Editing a nanobody against an ApeI dehydratase-like domain

The surface in question is a patch of loops, bordered by a short stretch of helix and by strand residues, on an ApeI dehydratase-like domain-containing protein from Pseudonocardiaceae. The binder is a nanobody of 126 residues. All structures and outcomes here come from computational prediction, not from an assay.

Target sequence: MEQSDTTAVARMVVAADDPVFAGHFPDFPIFPGVAVVEFAHRAATATGGLRLAAIESTRFVRPTLPGTTLTVHVTWDDAGRRCAAAVSDADGVVARVKLRYEPC

Starting nanobody: QVQLQESGGGLVMTGGSLRLSCAVSGRSLDLLVIAWFRQAPGKEREFVSGMLWFNGRTYSADSVKDRFTISRDKTKNTVYLQMNSLKPEDTAVYYCAALDTQFFNSIGSEDQYNYWGQGTQVTVSS

Co-folded model of the target and the binder:
């Protein structure tokens, strides 16, 4: 994971054996939009000290399948309480998420 | 909001064919799985076949995969179920349903489908 003063970048491979797929058809699993938001949240809070207060907006473009590499680019506001996360795959943006945090 | 309208049901002889249609409206289909379920009298509703709309990828229950084919017409926002070599055990009410992949990812689990049509009767006689 790469970080700067107001940005963070993280990557993950959506593994076919991810627990989110448990109990699903094995030949046709879909990584749901809520799991994409969780990825963005984890990237935003990698350094700790913050608790998610709200998901202020989400915009999904297309579903994510196993074997996809997701990249998230997180940009923080000046106060460090809100961030915008752009989640992408090799073909472009798949989701945009705005998150609000508060100290633990 | 998603609206689903089935058509194409009816009475057919064993060995015959029918094509069911499901017209989908209300929002973009790109995040949806559109699927067919069926419920025979006295039985629980069961998954038949489904399609991930944005790329057309399909999955069918083993009991029908050699005889039933799911397809779509992108210009009409319509999903079809082509049923061939029909048997009396295929007699059921057939439902079209939609799963929103924002929240759900179990294509065969009816409880994850939030949008349902009214159903169309298929009767296969001997």
């Amino acid at each position: 994971m790469e970080q700067s003063d107001t940005t963070a970048v993280a990557r993950m491979v959506v593994a076919a054996d991810d627990p989110v797929f448990a109990g699903h058809f094995p030949d046709f699993p879909i990584f749901p939009g809520v799991a994409v938001v969780e990825f963005a949240h984890r990237a935003a809070t990698a350094t700790g000290g913050l608790r998610l207060a709200a998901i202020e907006s989400t915009r999904f473009v297309r579903p994510t399948l196993p074997g996809t590499t997701l990249t998230v680019h997180v940009t923080w506001d000046d106060a460090g309480r809100r961030c915008a996360a752009a989640v992408s795959d090799a073909d472009g943006v798949v989701a945009r998420v705005k998150l609000r945090y508060e100290p633990c | 909001q998603v609206q689903l309208q089935e058509s194409g049901g009816g009475l057919v002889m064993t060995g015959g064919s029918l094509r069911l249609s499901c017209a989908v409206s209300g929002r973009s289909l790109d995040l949806l799985v559109i699927a067919w379920f069926r419920q025979a009298p006295g039985k629980e509703r069961e998954f038949v076949s489904g399609m991930l709309w944005f790329n057309g990828r399909t999955y069918s229950a083993d009991s029908v995969k050699d005889r039933f084919t799911i397809s779509r017409d992108k210009t009409k926002n319509t999903v079809y179920l082509q049923m061939n070599s029909l048997k009396p055990e295929d007699t059921a009410v057939y439902y079209c349903a939609a799963l929103d992949t924002q929240f759900f990812n179990s294509i065969g689990s009816e409880d994850q489908y939030n949008y349902w049509g009214q159903g169309t009767q298929v009767t296969v006689s001997s």

Numbering runs sequentially along each chain, without an antibody scheme. Each candidate adds edits to the baseline, the best design so far. The starting nanobody has no reliably modelled position on the target, so its residues have no known partners.

The first candidate is Q102Y/N105S, which enlarges one CDR3 side chain and shrinks another. It is predicted to bind more loosely than the baseline. It has no dependable pose either, so no contact explains the drop.

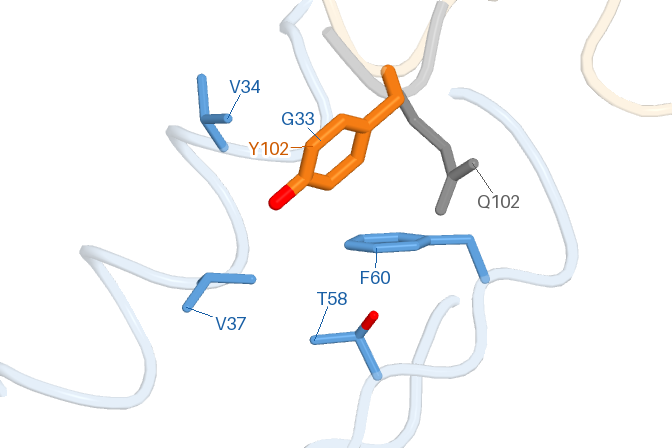
Q102Y near target Gly33, Val34, Val37 and Phe60, with the old side chain gray, the new one orange and target residues blue. Dashes in these pictures mark polar contacts in a single prediction; some don't hold up in repeat predictions, and the text doesn't count them.

N55R/Q102N adds a positive charge to CDR2 and shortens the amide at binder position 102. The pair disfavors predicted binding, and the model still cannot place the nanobody with confidence.

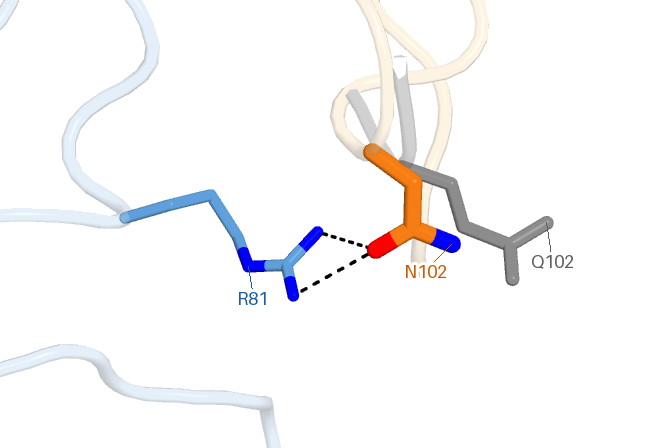
Q102N with target Arg81, the old binder overlaid on the new pose.

L52D/F54M/Y59W reworks CDR2 with an acid, a flexible side chain and a larger ring. These edits presumably make the binder inferior to the baseline. Without a settled pose, the cause stays unknown.

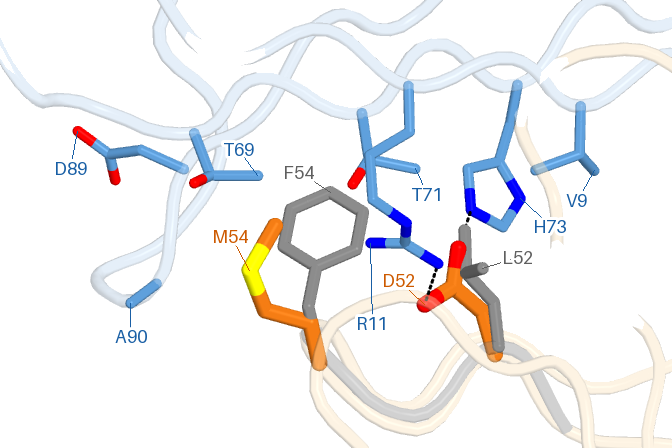
F54M and L52D with target residues including Arg11, Thr71 and His73, the old binder overlaid on the new pose.

D30E/L52V lengthens an acid in CDR1 and trims a hydrophobic side chain in CDR2. This variant is expected to show weaker binding than the baseline. Mild as the edits are, its placement is too uncertain to say why.

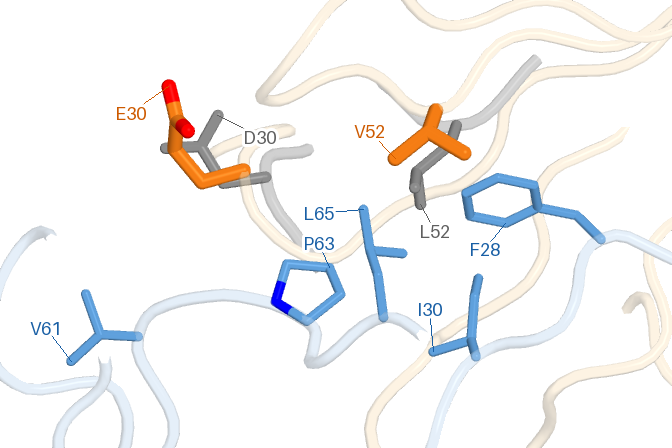
L52V and D30E with target Phe28, Ile30, Val61, Pro63 and Leu65.

Next comes V33F/F54V/I107N, with one edit in each CDR. The prediction is a regression from the baseline, again with no trustworthy interface to inspect.

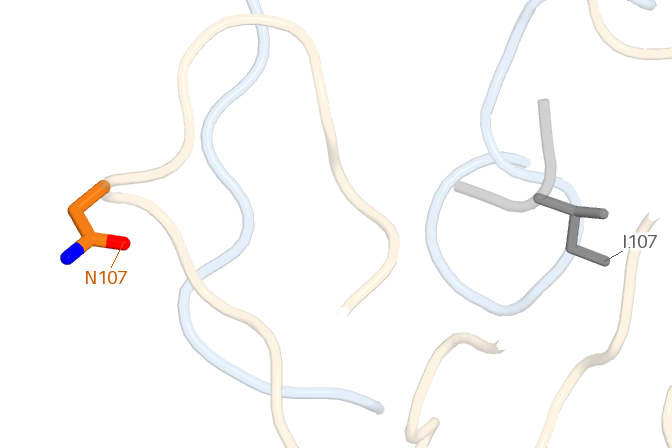
I107N with the old binder overlaid on the new pose and no target residue near enough to draw.

L31V/V33D shortens one CDR1 side chain and makes another acidic. After these edits, the computed affinity is lower. The pose remains unresolved, and the starting design is still the baseline.

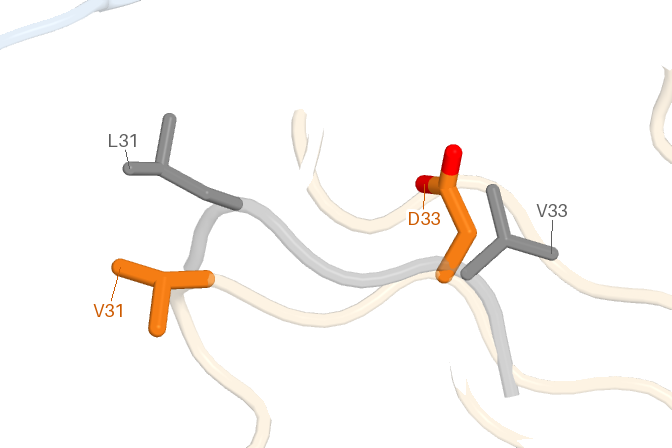
L31V and V33D with the old binder overlaid on the new pose and no target residue near enough to draw.

S28D/R57K/F104Y adds an acid to CDR1, exchanges one basic residue for another in CDR2 and puts a hydroxyl on a CDR3 ring. The result is predicted to be a tighter binder, and all three edits enter the baseline.

A credible pose now appears. The binder's Lys57 rests against target Phe28, its Tyr104 grazes target Pro32, and its Asp28 has no consistent partner. The carbon chain of a lysine can lie along an aromatic ring, which may help, but the gain cannot be assigned to any one edit.

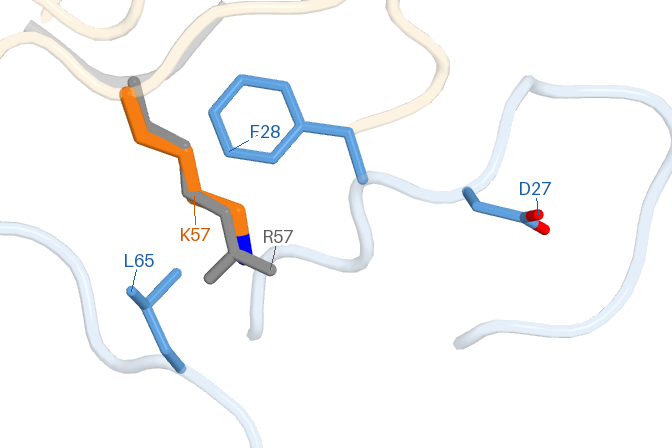
R57K with target Asp27, Phe28 and Leu65.

Q102Y/N105S now returns on this new baseline. The binder's Gln102 forms backbone-to-backbone hydrogen bonds with target Gly33 and Val34 and leans on Phe60. The binder's Asn105 hydrogen-bonds to the backbone of target Val20 and Ile30, and also sits against Ile30. The pair has a roughly neutral influence on predicted binding and is not kept.

Tyr102 preserves the backbone bonds and the Phe60 contact while adding packing against Gly33 and Val34. Ser105 bonds to Ile30 through its own backbone and touches Pro32, but loses the link to Val20. A gain at one position may offset a loss at the other. The same pair fared worse in the starting design, so an outcome depends on the surrounding sequence.

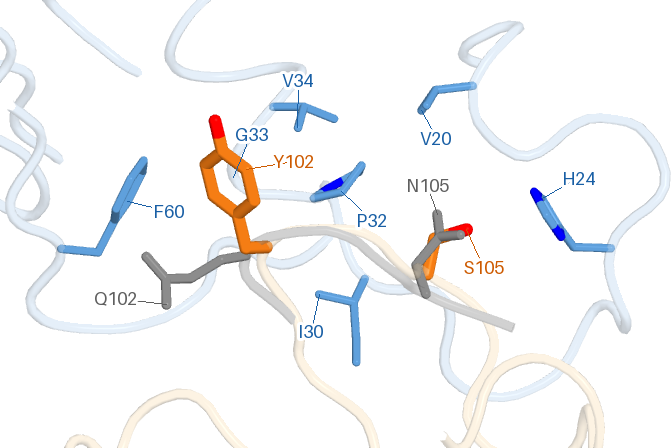
N105S and Q102Y with target Val20, Ile30, Pro32, Gly33, Val34 and Phe60.

F54H/Q102S changes the binder's Phe54, which lies against target Arg62 and Pro63, and Gln102, beside target Gly33, Val34 and Phe60. These edits presumably make the binder far inferior to the baseline. The pose is no longer dependable. Histidine may be too polar to replace a phenyl ring against proline, and serine may be too short to reach Phe60.

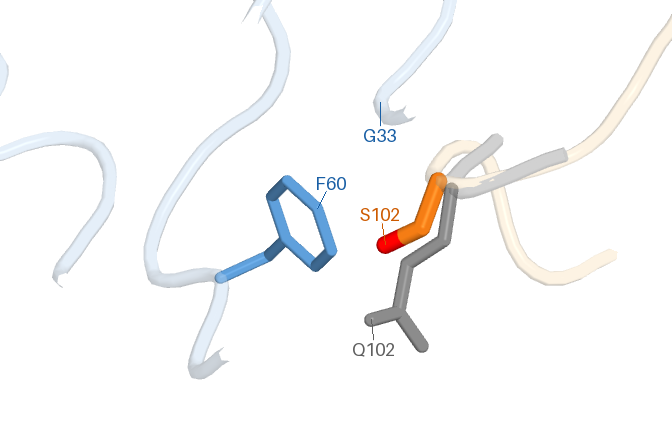
Q102S with target Gly33 and Phe60.

L52E/F54W/Y59F alters three CDR2 contacts: Leu52 with target Phe28 and Pro63, Phe54 with Arg62 and Pro63, and Tyr59 with Asp27 and Phe28. This variant is expected to show much weaker binding, and the model loses its placement. Burying glutamate between nonpolar residues is a plausible cost, although the bulkier tryptophan or the missing tyrosine hydroxyl could also matter.

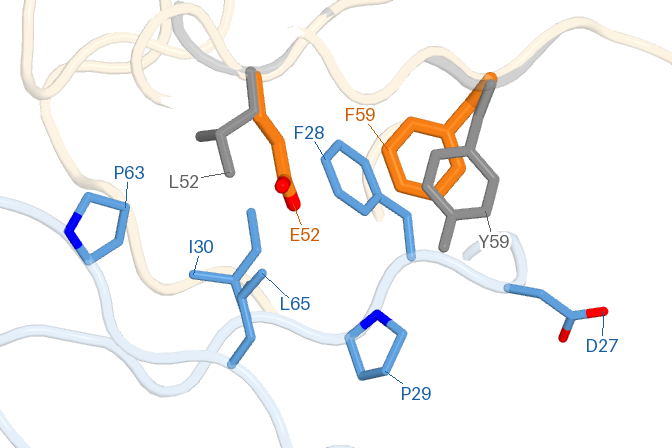
L52E and Y59F overlaid on the baseline pose, with target Asp27, Phe28, Ile30 and Pro63.

K57A/Y59R/Q102D replaces the binder's Lys57 and Tyr59, both against target Phe28, along with Gln102 next to target Phe60. The prediction is a large regression, with no reliable pose. Phe28 may lose cover from two sides, while aspartate would bring a charge to the largely nonpolar site at Val34 and Phe60.

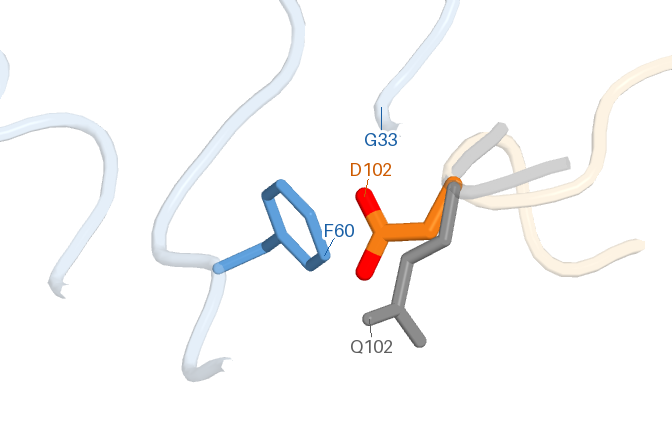
Q102D with target Gly33 and Phe60.

L52T/Y59H/G108M changes Leu52, against target Phe28 and Pro63, Tyr59, against target Asp27 and Phe28, and Gly108, which has no regular partner. After these edits, the computed affinity is about the same, and the baseline stands.

Thr52 keeps Phe28 but gives up Pro63, His59 retains both of the tyrosine's partners, and Met108 finds none. Elsewhere, the binder's Lys57 reaches target Leu65, while CDR3 loses the backbone bonds from Thr101 to Gly33 and from Gln102 to Val34, plus the contact of Phe103 with Val34. Continued cover of target Phe28 may be why these losses are tolerated.

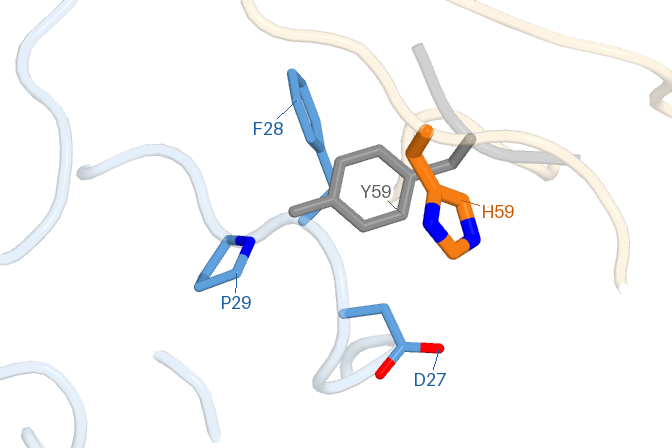
Y59H with target Asp27, Phe28 and Pro29.

F54Y/Y104S/S109A edits Phe54, on target Arg62 and Pro63, Tyr104, lightly touching target Pro32, and Ser109, which makes no lasting contact. The result is predicted to be a looser binder, and its pose is uncertain. The added hydroxyl at position 54 may fit poorly, or the ring at 104 may support CDR3 more than its faint contact suggests.

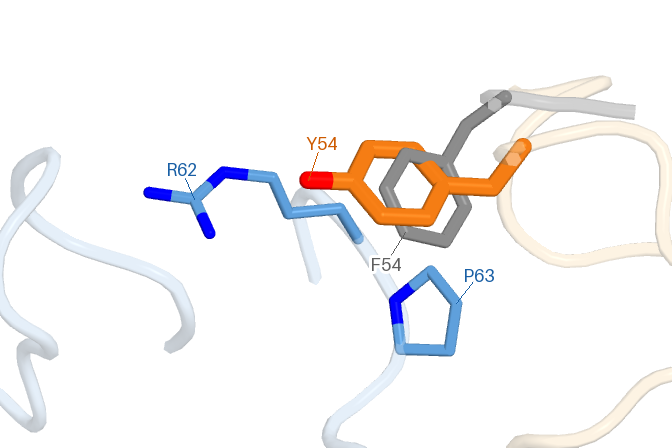
F54Y with target Arg62 and Pro63.

D30G/L52A/Y59L shrinks the binder's Asp30, which brushes target Val61, Arg62 and Pro63, and also Leu52 and Tyr59, which share target Phe28. The combination strongly disfavors predicted binding and leaves no convincing pose. Alanine and leucine may cover Phe28 less well than threonine and histidine do, and glycine may loosen CDR1.

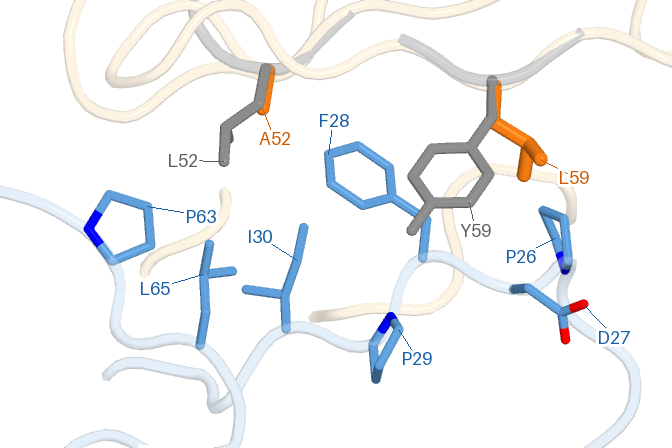
L52A and Y59L overlaid on the baseline pose, with target Asp27, Phe28, Ile30 and Pro63.

Q102Y/S106G revisits Gln102, at target Gly33, Val34 and Phe60, and removes the side chain of Ser106, which only skims target Phe25. These edits presumably make the binder far superior to the baseline, and both are carried forward.

Tyr102 keeps the backbone bonds and now nestles against target Gly33, Val34, Val37 and Phe60, a nonpolar group well suited to an aromatic ring. Gly106 lightly touches target Gly23, His24 and Phe25. The wider interface shifts too. The binder's Tyr104 gains a backbone hydrogen bond to target His24, Leu52 reaches Ile30, and Tyr59 trades Asp27 for Pro26. The contact of Thr101 with target Pro63 and the bond from Asn105 to target Ile30 disappear.

Because Q102Y was neutral alongside N105S, the tyrosine alone cannot take the credit. Glycine may let CDR3 bend into a closer fit, and retaining Asn105 may matter as well.

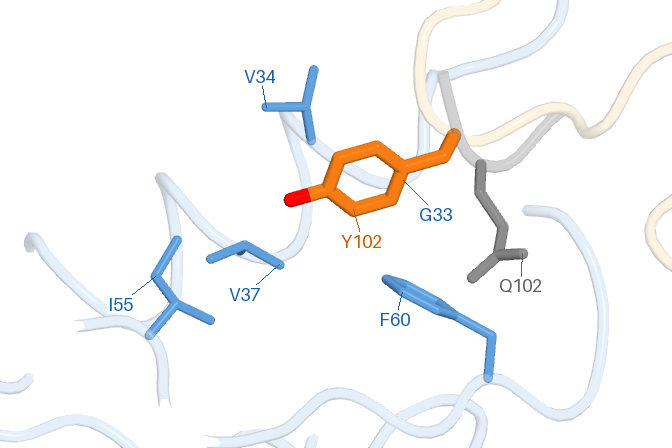
Q102Y with target Gly33, Val34, Val37, Ile55 and Phe60.

F54I/T101P/Y102R replaces Phe54, on target Arg62 and Pro63, Thr101, which touches target Ile30 and bonds to the Gly33 backbone, and the newly placed Tyr102. This variant is expected to show much weaker binding, and its position on the target becomes unreliable. Proline lacks a backbone NH and may distort the pairing with Gly33, arginine brings charge to a nonpolar site, and isoleucine offers no flat ring. Any of these could contribute.

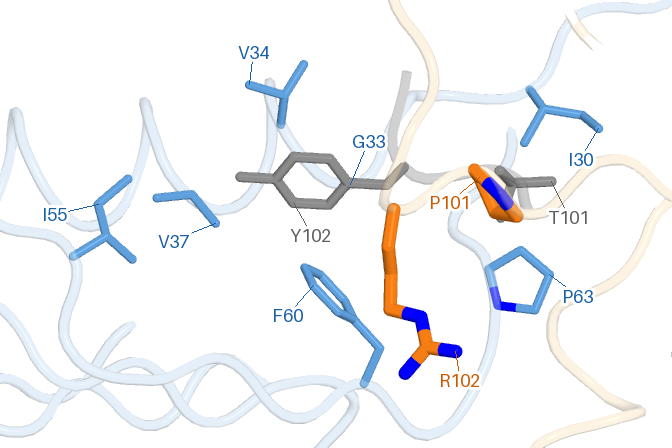
Y102R and T101P overlaid on the baseline pose, with target Ile30, Gly33, Val34, Val37 and Phe60.

The best design overall carries S28D/R57K/Q102Y/F104Y/S106G. It is predicted to bind far better than the starting nanobody, with a confidently modelled interface.

Final nanobody: QVQLQESGGGLVMTGGSLRLSCAVSGRDLDLLVIAWFRQAPGKEREFVSGMLWFNGKTYSADSVKDRFTISRDKTKNTVYLQMNSLKPEDTAVYYCAALDTYFYNGIGSEDQYNYWGQGTQVTVSS

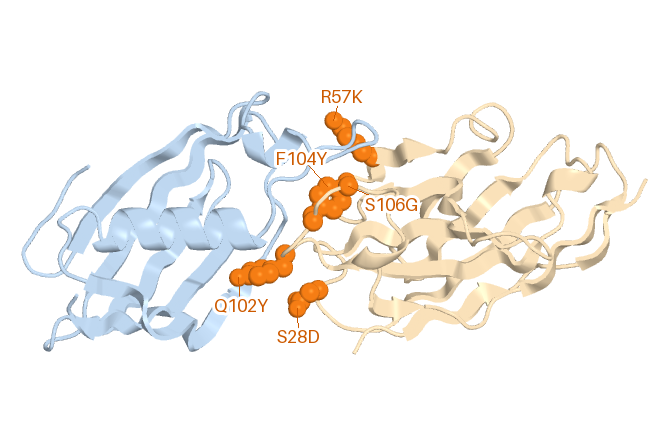
The final complex, with the target pale blue, the binder pale orange and the side chains that differ from the start as orange spheres.

For this target, the predictions favor a CDR3 that pairs its backbone with target Gly33 and Val34 through binder positions 101 and 102. They favor tyrosine at 102, against Val34, Val37 and Phe60, together with glycine at 106. Alongside these, the binder's Phe103 covers target Val34, Asn105 meets Gly23, and Tyr104 lies against His24 and Ile30 while hydrogen-bonding to His24 and the Phe28 backbone.

The predictions also favor surrounding target Phe28 with hydrophobic, aromatic or long side chains, supplied by the binder's Leu52, Lys57, Tyr59 and Ile107. Threonine at 52 with histidine at 59 appears tolerable. The binder's Phe54 covers target Arg62 and Pro63, and its Leu31 meets Phe60 and Arg62. Every candidate that replaces Phe54 fares worse, though always with other edits present.

With that same caveat about combined edits, the predictions argue against an acid or alanine at binder position 52, proline at 101, serine at 104, and short or charged side chains at 102.